The target is a nucleotidyltransferase from the Patescibacteria group, or possibly one domain of it. The site is a mostly helical surface with adjoining loops, and the binder is an antibody Fv.

Target sequence: MNEIIASFGKSLQRLEEVLQVQKTIIARDAAIQRFEFTVELAWKSIQQFLRVQNIVCRSPKQCLEEAFKFGLVADNPLWLKMMEDRNLTVHTYNEETAEKIYSHLKDYLEPLGELREKLEKTTG

Starting Fv: VH: QVQLVQSGAEVKKPGSSVKVSCKASGGNFDINSISWVRQAPGQGLEYLGWITPLRDRTKYNEKFKGRVTITADKSTSTAYMELSSLRSEDTAVYYCARILFNRKLGEERDYWGQGTMVTVSS VL: DVVMTQSPLSLPVTLGQPASISCRSSQSLVDDDGDSYLYWFQQRPGQSPRRLIYKASNRASGVPDRFSGSGSGTDFTLKISRVEAEDVGVYYCMQNYESLSTFGQGTKLEIK

A model of the two together, with the target as the first chain:
Amino acid sequence: MNEIIASFGKSLQRLEEVLQVQKTIIARDAAIQRFEFTVELAWKSIQQFLRVQNIVCRSPKQCLEEAFKFGLVADNPLWLKMMEDRNLTVHTYNEETAEKIYSHLKDYLEPLGELREKLEKTTG
Amino acid sequence: QVQLVQSGAEVKKPGSSVKVSCKASGGNFDINSISWVRQAPGQGLEYLGWITPLRDRTKYNEKFKGRVTITADKSTSTAYMELSSLRSEDTAVYYCARILFNRKLGEERDYWGQGTMVTVSS
Amino acid sequence: DVVMTQSPLSLPVTLGQPASISCRSSQSLVDDDGDSYLYWFQQRPGQSPRRLIYKASNRASGVPDRFSGSGSGTDFTLKISRVEAEDVGVYYCMQNYESLSTFGQGTKLEIK
């Protein structure tokens, strides 16, 4: 089913858009929220794709590991860093953490975009 | 139409190996998993493992640890199952099958080979 | 490993009467997508197996309406509303909740 992959693409687009507007506390917090959602949809899209390949994974870390073995994602340390930042957004909120995470978000667009392209080519 | 045609029956001595072939026709060989399942005389079905040829992705039943090897040749659309260190209890009919998700047909259809009888006797 | 347990193992049935086969798994087969990864196969005498039901309740292509599957989680049932002569054979449940599937022991259906 491509519904999750389509949602991932839309979420990634929204993250890209907010990172292009002038930084304010409101825009930063929106970017972090969109990032959190985008990462969730990314690993769910990986999970669905791999299930079609008869590869079962049931956590973000496991799905990323299997995606790497499969060749769906490159061995890029940004994937682990991305998951760490997402965990921080869920468990910890303060201005210092928000600024740190925000400063990483543009770097994540490339690996997320590559994943989106791979998923679209293979499903379509 | 998808068809799976297996190699012929084999009689083997204990301690030897057997390699059963499964030629697929129709459908896309590279992207669809091929499973191997065996059935000892009068017994139920036992899953050995599977391969997805595109990236040679395999999964094996740990019961057979180190004795089973599943491979695929994309150029001939043929999967192979090799079982080594044969014992009398390995006497069974060995099936190849497409019984997992099929990217074109989903889960509505399955395809089975005709089975290959392997007899292990001294 | 996920253990699949069928009952009964032998099922004599009168032609035209209903039949019911139970399958229980050692753990839930419901995955994140909400589907139960439970499958039913039929093996007629001297033939390769064939799929009857996928994901607990969906009939495979070409399977007559008299076959139905139900259940979720750990308890599943295959029903034949009116047994016909060609239904003689062995019926297996199989889980694909894990990437390596496992089969139940089989239920031999015979006409009395």
């Amino acid at each position: 089913m491509n519904e999750i992959i389509a949602s991932f693409g839309k979420s990634l687009q929204r993250l890209e858009e907010v990172l292009q507007v002038q930084k304010t506390i409101i825009a930063r917090d929106a970017a972090i929220q969109r990032f959190e959602f985008t990462v969730e949809l990314a690993w769910k899209s990986i999970q669905q794709f791999l299930r079609v390949q008869n590869i079962v994974c049931r956590s973000p870390k496991q799905c990323l590991e299997e995606a790497f073995k499969f060749g769906l994602v490159a061995d890029n340390p940004l994937w682990l860093k991305m998951m760490e930042d997402r965990n921080l957004t869920v468990h910890t909120y303060n201005e210092e953490t928000a600024e740190k995470i925000y400063s990483h978000l543009k770097d994540y667009l490339e690996p997320l975009g590559e994943l989106r392209e791979k998923l679209e080519k293979t499903t379509g | 139409q998808v068809q799976l045609v297996q190699s012929g029956a084999e009689v083997k001595k204990p301690g030897s190996s057997v390699k059963v072939s499964c030629k697929a026709s129709g459908g896309n060989f590279d992207i669809n998993s091929i499973s191997w399942v065996r059935q000892a005389p009068g017994q139920g079905l036992e899953y050995l493992g599977w391969i997805t040829p595109l990236r040679d992705r395999t999964k094996y039943n740990e019961k057979f640890k180190g004795r089973v090897t599943i491979t695929a040749d994309k150029s001939t659309s043929t999967a192979y199952m090799e079982l080594s260190s044969l014992r009398s209890e390995d006497t069974a009919v060995y099936y190849c099958a497409r019984i997992l998700f099929n990217r074109k047909l989903g889960e509505e259809r399955d395809y089975w080979g005709q089975g290959t009888m392997v007899t292990v006797s001294s | 490993d996920v253990v699949m347990t069928q009952s009964p193992l032998s099922l004599p049935v009168t032609l035209g009467q209903p039949a019911s086969i139970s399958c229980r798994s050692s753990q839930s087969l419901v995955d994140d997508d909400g589907d139960s990864y439970l499958y039913w196969f039929q093996q007629r005498p001297g033939q390769s197996p064939r799929r009857l039901i996928y994901k607990a309740s969906n009939r495979a292509s070409g399977v007559p309406d008299r076959f139905s599957g139900s259940g979720s989680g750990t308890d599943f049932t295959l029903k034949i509303s009116r047994v016909e002569a060609e239904d003689v054979g062995v019926y297996y449940c199989m889980q694909n909740y894990e990437s390596l599937s496992t089969f139940g022991q089989g239920t031999k259906l015979e006409i009395k």

Every structure and binding effect here is a prediction model's informed guess, and none has been measured. H: and L: mark the heavy and light chains, and unprefixed residues belong to the target. Numbering is sequential along each chain and follows no antibody scheme.

At the start, L:Asp31 forms salt bridges with Arg51 and Arg58, L:Tyr37 rests against Arg51, and CDR-L3 makes backbone hydrogen bonds to both arginines. On the heavy side, H:Trp50 meets Asn54, H:Arg55 meets Phe70, H:Phe101 covers Val52, and H:Arg57 pairs with Glu66. Each step modifies the parent sequence, meaning the best design so far.

## Step 1: H:T52S/L:Y37I

Against the parent sequence, the H:T52S/L:Y37I variant loses on predicted affinity. In the parent, H:Thr52 only grazes Gln53, while L:Tyr37 lies against Arg51. Aromatic rings suit arginine's flat guanidinium group, so losing one may hurt, but the variant has no reliable pose and neither substitution is tested alone.

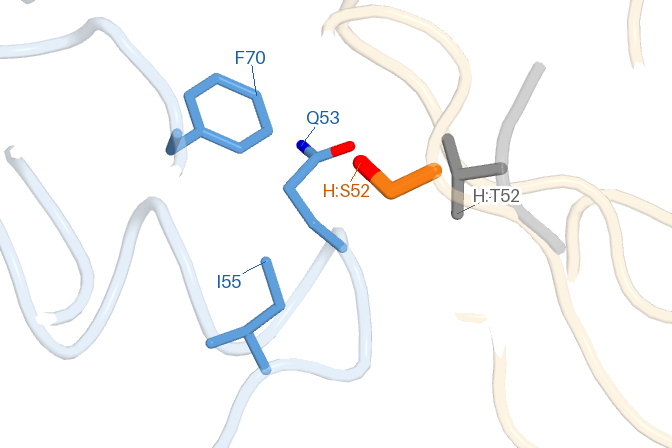
H:T52S near Gln53, Ile55 and Phe70, with the old side chain gray, the new one orange and target residues blue. The close-ups each come from a single predicted structure, whose polar contacts are dashed; the text counts only contacts that most of the models share.

## Step 2: H:W50T

When H:W50T is applied, binding is expected to weaken. The CDR-H2 tryptophan presses against Asn54, and threonine probably cannot replace that broad surface. The model cannot place this variant with confidence, so its contacts are unknown. Tryptophan stays.

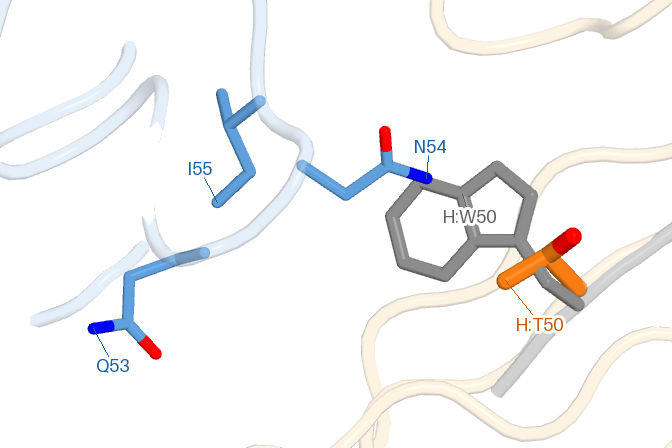
H:W50T near Gln53, Asn54 and Ile55, with the variant laid onto the earlier pose.

## Step 3: H:I31Y

The binder carrying H:I31Y far outperforms the parent sequence in modelled binding. The CDR-H1 isoleucine hardly reaches Gln53, whereas tyrosine settles against Lys118 and Thr122. The pose also shifts: H:Leu54 meets Gly71, H:Glu108 meets Met1, and L:Ser99 hydrogen-bonds to the Asn54 backbone. The gain may therefore owe as much to the reseated Fv as to the ring itself. H:I31Y is carried forward.

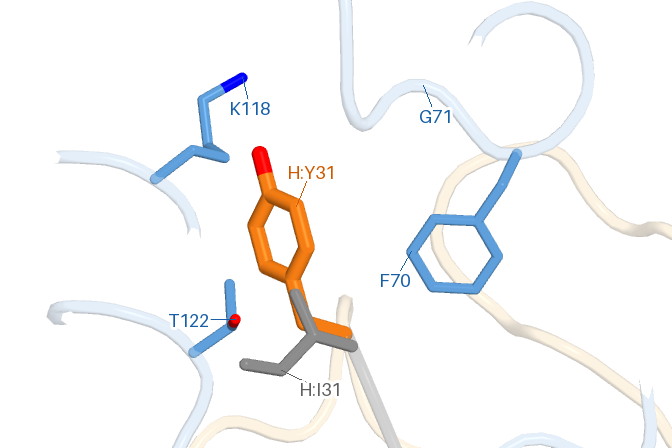
H:I31Y near Phe70, Gly71, Lys118 and Thr122, with the old binder laid onto the new pose.

## Step 4: H:G27Y/L:E98Y

H:G27Y/L:E98Y seems to hurt predicted binding. H:Gly27 brushes Gly124, but its replacement finds no stable partner, and L:Tyr98 only skims Val56 and Arg58 where glutamate skimmed Val56. New contacts appear elsewhere, including hydrogen bonds to Gln53 and Arg58, but L:Asp31 loses its salt bridge to Arg51 and H:Glu108 leaves Met1. Those losses may outweigh the gains, and the pair is dropped.

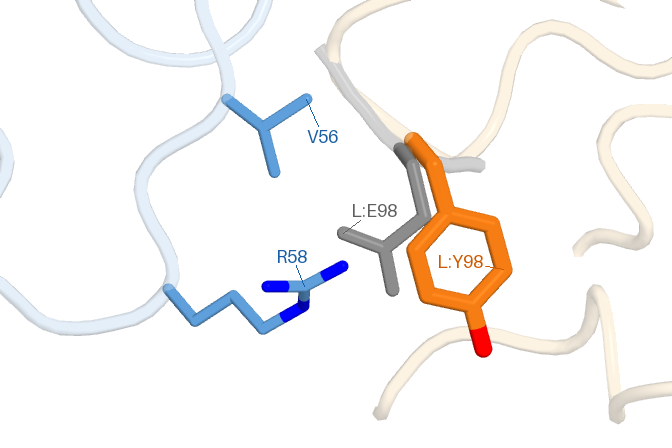
L:E98Y beside Val56 and Arg58.

## Step 5: H:S33L

Compared with the parent sequence, H:S33L loses heavily on computed affinity. Leucine keeps serine's packing and backbone hydrogen bond with Gln53 and adds contact with Ile55. However, Asn54 loses both H:Trp50 and L:Ser99, and Met1 loses H:Glu108. The larger side chain plausibly crowds this target loop, gaining one local contact at its neighbours' expense. Serine stays.

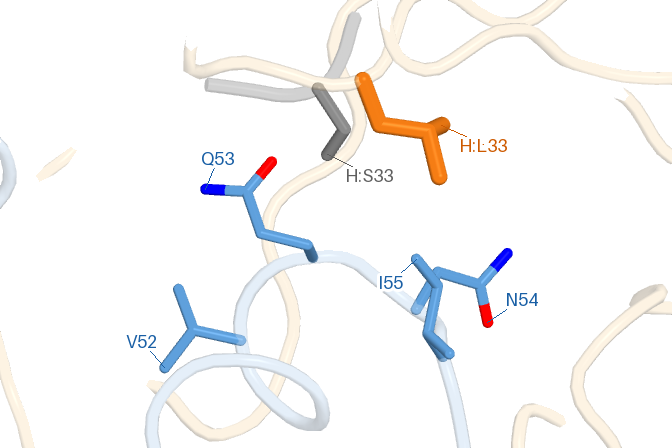
H:S33L beside the target's Val52, Gln53, Asn54 and Ile55.

## Step 6: H:N32S/L:E98W

With H:N32S/L:E98W applied, the modelled interaction weakens. H:Asn32 is marginal at the interface, as is the serine replacing it. L:Trp98 gains real packing against Arg58, but Arg51 loses its bonds to L:Asp31 and L:Asn96, and L:Ser99 releases Asn54.

Both variants with an aromatic in place of L:Glu98 lose the same salt bridge. Added bulk or lost negative charge may disturb this basic patch, though each has a second substitution that could contribute. The parent is unchanged.

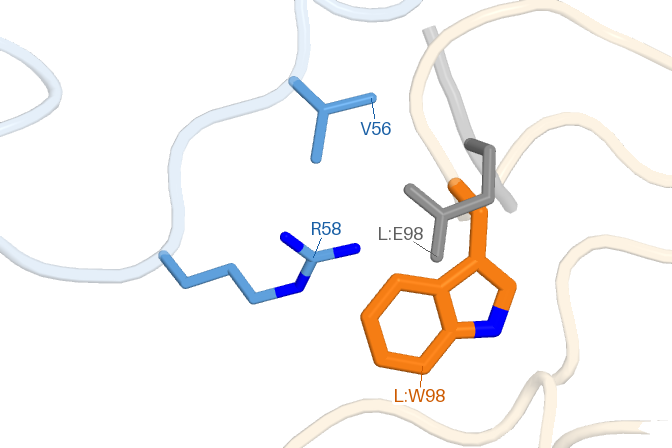
L:E98W beside Val56 and Arg58.

## Step 7: L:N96H

Carrying L:N96H, the Fv is predicted to bind better than the parent sequence. This CDR-L3 histidine keeps asparagine's backbone hydrogen bond to Arg51, adds a bond to the Arg51 backbone, and nestles against Arg51 and Asn54. Imidazole offers both a flat face and hydrogen-bonding nitrogens, which probably suits this polar spot.

Elsewhere, H:Tyr31 gains a backbone hydrogen bond to Gln53, H:Leu54 reaches Phe70 and H:Leu105 reaches Phe49, while H:Glu108 leaves Met1. L:N96H joins the parent sequence.

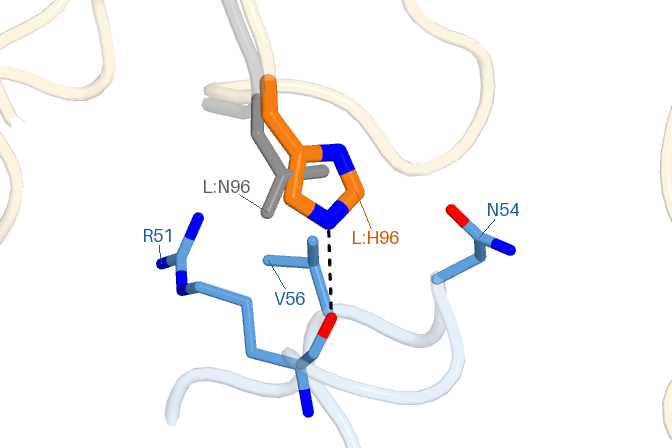
L:N96H among Arg51, Asn54 and Val56.

## Step 8: H:Y31F

H:Y31F seems not to matter for computed binding. Phenylalanine contacts Phe70, Lys118 and Thr122 just as tyrosine does, suggesting that the hydroxyl is dispensable. The backbone bond to Gln53 and the H:Leu54 contact with Phe70 disappear, while H:Ser35 gains a hydrogen bond to Asn54. With no net advantage, the parent keeps tyrosine.

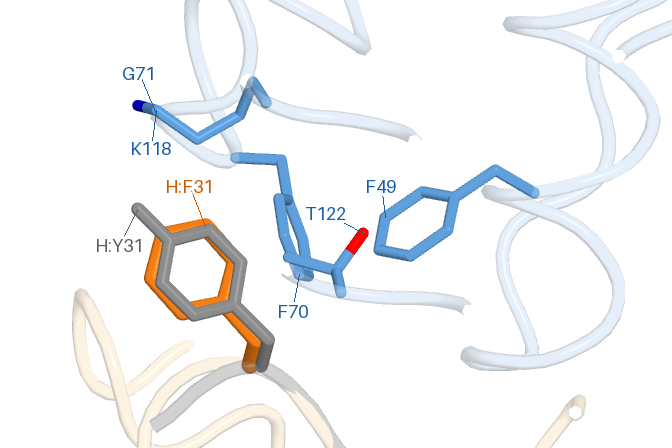
H:Y31F with Phe49, Phe70, Gly71, Lys118 and Thr122.

## Step 9: H:Y31N

Against the parent sequence, H:Y31N loses on predicted affinity. Asparagine retains only Thr122, giving up Phe70, Lys118 and the backbone bond to Gln53. A polar amide is probably a poor partner for the Phe70 ring. New contacts from H:Asn32 to Gln53 and from H:Arg57 to Lys69 apparently fail to compensate, and tyrosine stays.

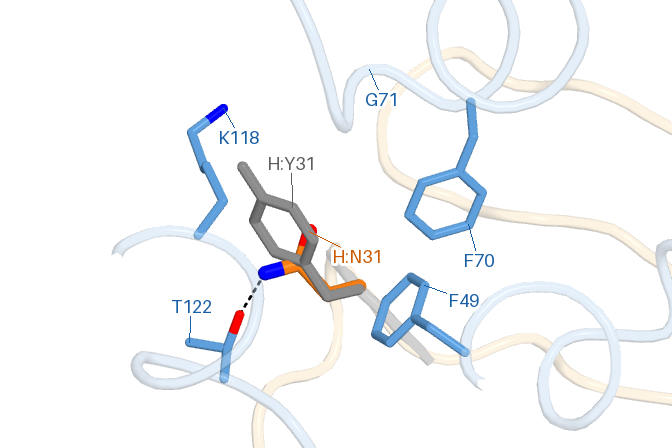
H:Y31N with Phe49, Phe70, Gly71, Lys118 and Thr122.

## Step 10: H:T52V/H:I99V

When H:T52V/H:I99V is applied, binding is expected to strengthen. H:Thr52 by now lies against Phe70, and valine keeps that contact while exchanging a hydroxyl for a methyl, a plausible improvement beside an aromatic ring. In CDR-H3, H:Val99 meets the target's Val52, whereas isoleucine had no lasting contact.

H:Ser35 gains a hydrogen bond to Asn54, H:Arg55 gains one to the Lys69 backbone, and H:Phe101 reaches Asn2. In exchange, H:Tyr31 loses its bond to Gln53, H:Arg55 leaves Gly71, and H:Leu100 leaves the target's Val52. Both substitutions are carried forward, and the credit cannot be divided between them.

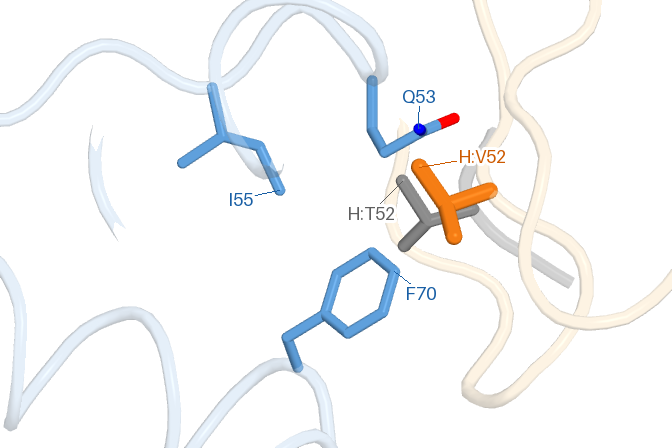
H:T52V near Gln53, Ile55 and Phe70.

## Step 11: H:R55L

The binder carrying H:R55L underperforms the parent sequence in modelled binding. Leucine preserves contact with Phe70 but cannot donate arginine's hydrogen bonds to the backbone of Phe68 and Lys69. Neighbouring H:Leu54 also comes away from Phe70 and Gly71. Those bonds likely hold CDR-H2 against the end of the target helix, and arginine is retained.

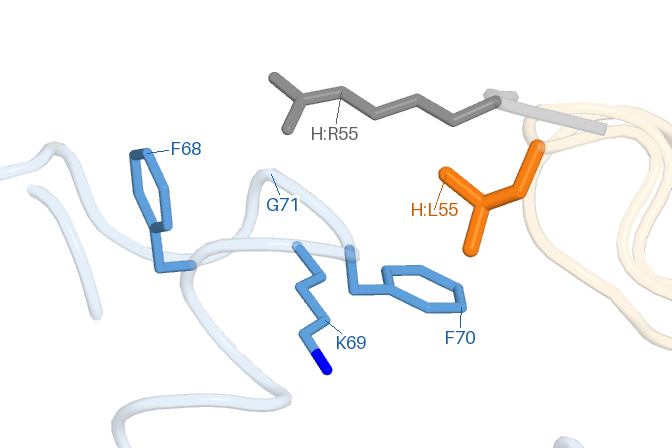
H:R55L beside Phe68, Lys69, Phe70 and Gly71.

## Step 12: H:R57V/L:Y97I

H:R57V/L:Y97I appears to hurt binding in the prediction. H:Val57 has no consistent partner, so arginine's salt bridge with Glu66 and its packing against Ile55 are gone. L:Ile97 keeps the backbone bond to Arg58, but loses tyrosine's packing there and the backbone bond to Arg51. H:Leu54 leaves Gly71, while H:Arg103 gains a bond to the Glu120 backbone. Either substitution could explain the decline, and neither is kept.

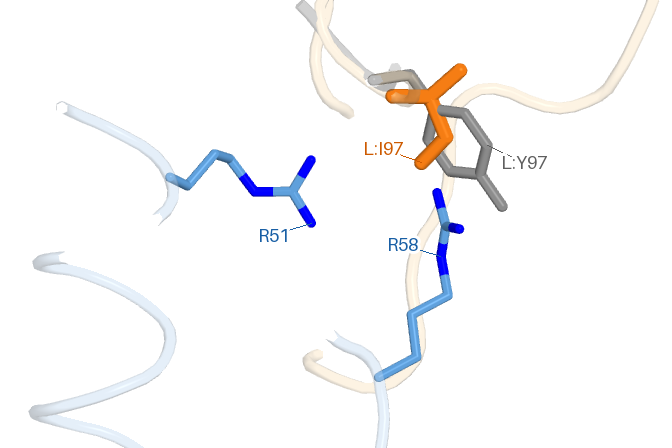
L:Y97I beside Arg51 and Arg58.

## Step 13: H:E108V

The H:E108V variant ties with the parent sequence on computed affinity. This CDR-H3 glutamate rests against the target's Met1 and Val52, and valine only brushes them. The glutamate has no salt bridge with the target to lose, and its packing seems to contribute little. The parent stays as it is.

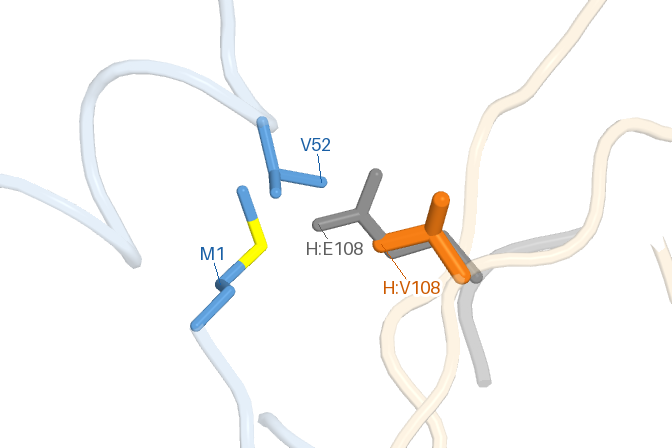
H:E108V near the target's Met1 and Val52.

## Step 14: H:F101Y

With H:F101Y applied, predicted binding persists essentially unchanged. Both rings lie against Asn2 and Thr123, and tyrosine adds a hydrogen bond to the Asn2 backbone. That bond may merely replace one with water, leaving little net gain. Phenylalanine stays.

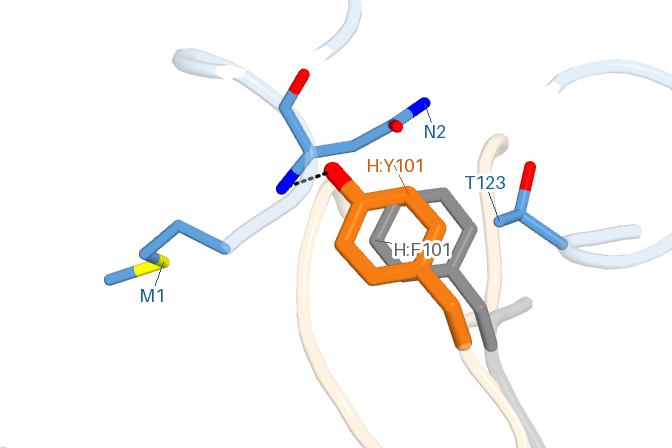
H:F101Y near Met1, Asn2 and Thr123.

## Step 15: H:Y31T

Carrying H:Y31T, the Fv roughly matches the parent sequence in modelled binding. Threonine holds Phe70 and Thr122 but gives up tyrosine's packing and hydrogen bond with Lys118, and H:Leu54 leaves Gly71. Tyrosine is kept, although neither its ring nor the Lys118 contact looks essential in this background.

The tolerated residues all touch both Phe70 and Thr122, which asparagine does not. Nor does the original isoleucine in its earlier pose, so placement seems to matter more than hydrophobicity alone.

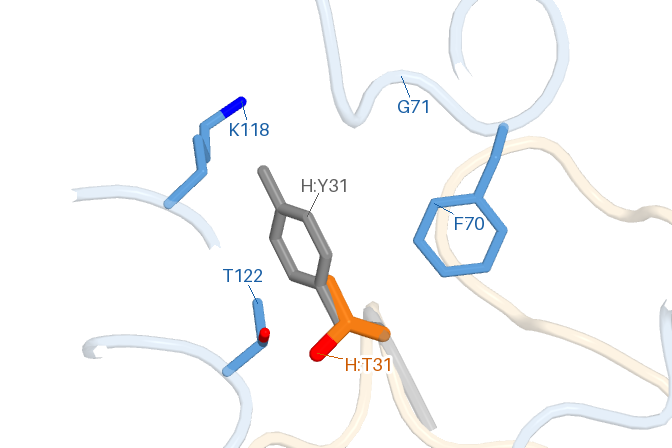
H:Y31T with Phe70, Gly71, Lys118 and Thr122.

## Step 16: H:V52I/L:H96N

H:V52I/L:H96N seems to hurt predicted binding. H:Ile52 keeps Phe70 and adds Gln53 and Ile55. Reverting L:His96 to asparagine leaves only the backbone bond to Arg51, removing the ring's packing and hydrogen bonds with Arg51 and Asn54. Step 7 makes the reversion the likelier cause, though crowding by isoleucine cannot be excluded. Neither substitution is kept.

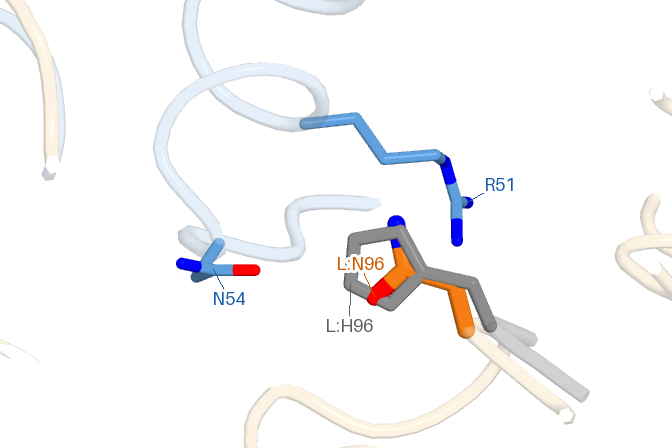
L:H96N beside Arg51 and Asn54.

## The resulting design and what the target favors

The best design carries H:I31Y/H:T52V/H:I99V/L:N96H and is predicted to bind far better than the starting Fv.

Final sequence: VH: QVQLVQSGAEVKKPGSSVKVSCKASGGNFDYNSISWVRQAPGQGLEYLGWIVPLRDRTKYNEKFKGRVTITADKSTSTAYMELSSLRSEDTAVYYCARVLFNRKLGEERDYWGQGTMVTVSS VL: DVVMTQSPLSLPVTLGQPASISCRSSQSLVDDDGDSYLYWFQQRPGQSPRRLIYKASNRASGVPDRFSGSGSGTDFTLKISRVEAEDVGVYYCMQHYESLSTFGQGTKLEIK

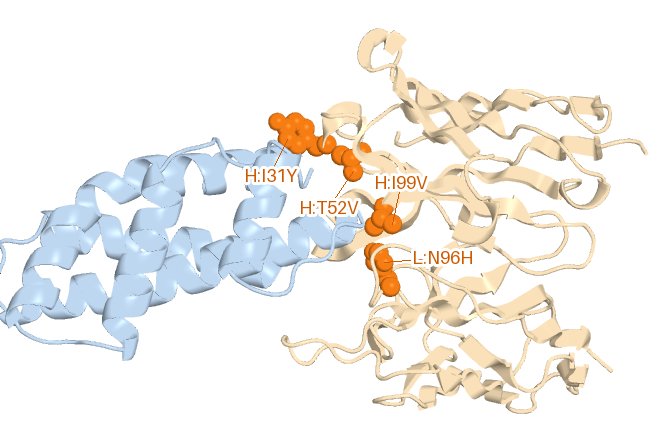
The final complex, with the target pale blue, the binder pale orange and side chains that differ from the start shown as orange spheres.

The predictions favor a binder that closely surrounds the stretch from Arg51 to Arg58. On the light chain, that means an acidic L:Asp31 for the two arginines, aromatic L:Tyr37 and L:Tyr97 against them, and L:His96 both packing and hydrogen-bonding at Arg51 and Asn54. On the heavy chain, it means a broad H:Trp50 and a small H:Ser33 beside Asn54.

Around Phe70, the favored arrangement has nonpolar H:Val52 and H:Leu54, with H:Arg55 donating hydrogen bonds to the target backbone and H:Arg57 pairing with Glu66. The support for H:Val52 comes jointly with H:Val99. Heavy position 31 does best when it spans Phe70 and Thr122, as tyrosine, phenylalanine and threonine can. Contacts near the target's termini look more forgiving, accepting H:F101Y and H:E108V.

The predictions argue against bulk at H:Ser33, shrinking H:Trp50, asparagine at heavy position 31, and aliphatic replacements for these two CDR-H2 arginines. More tentatively, they disfavor aromatics in place of L:Glu98. An extra local contact is not expected to pay if it costs the established bonds to Arg51 or Asn54.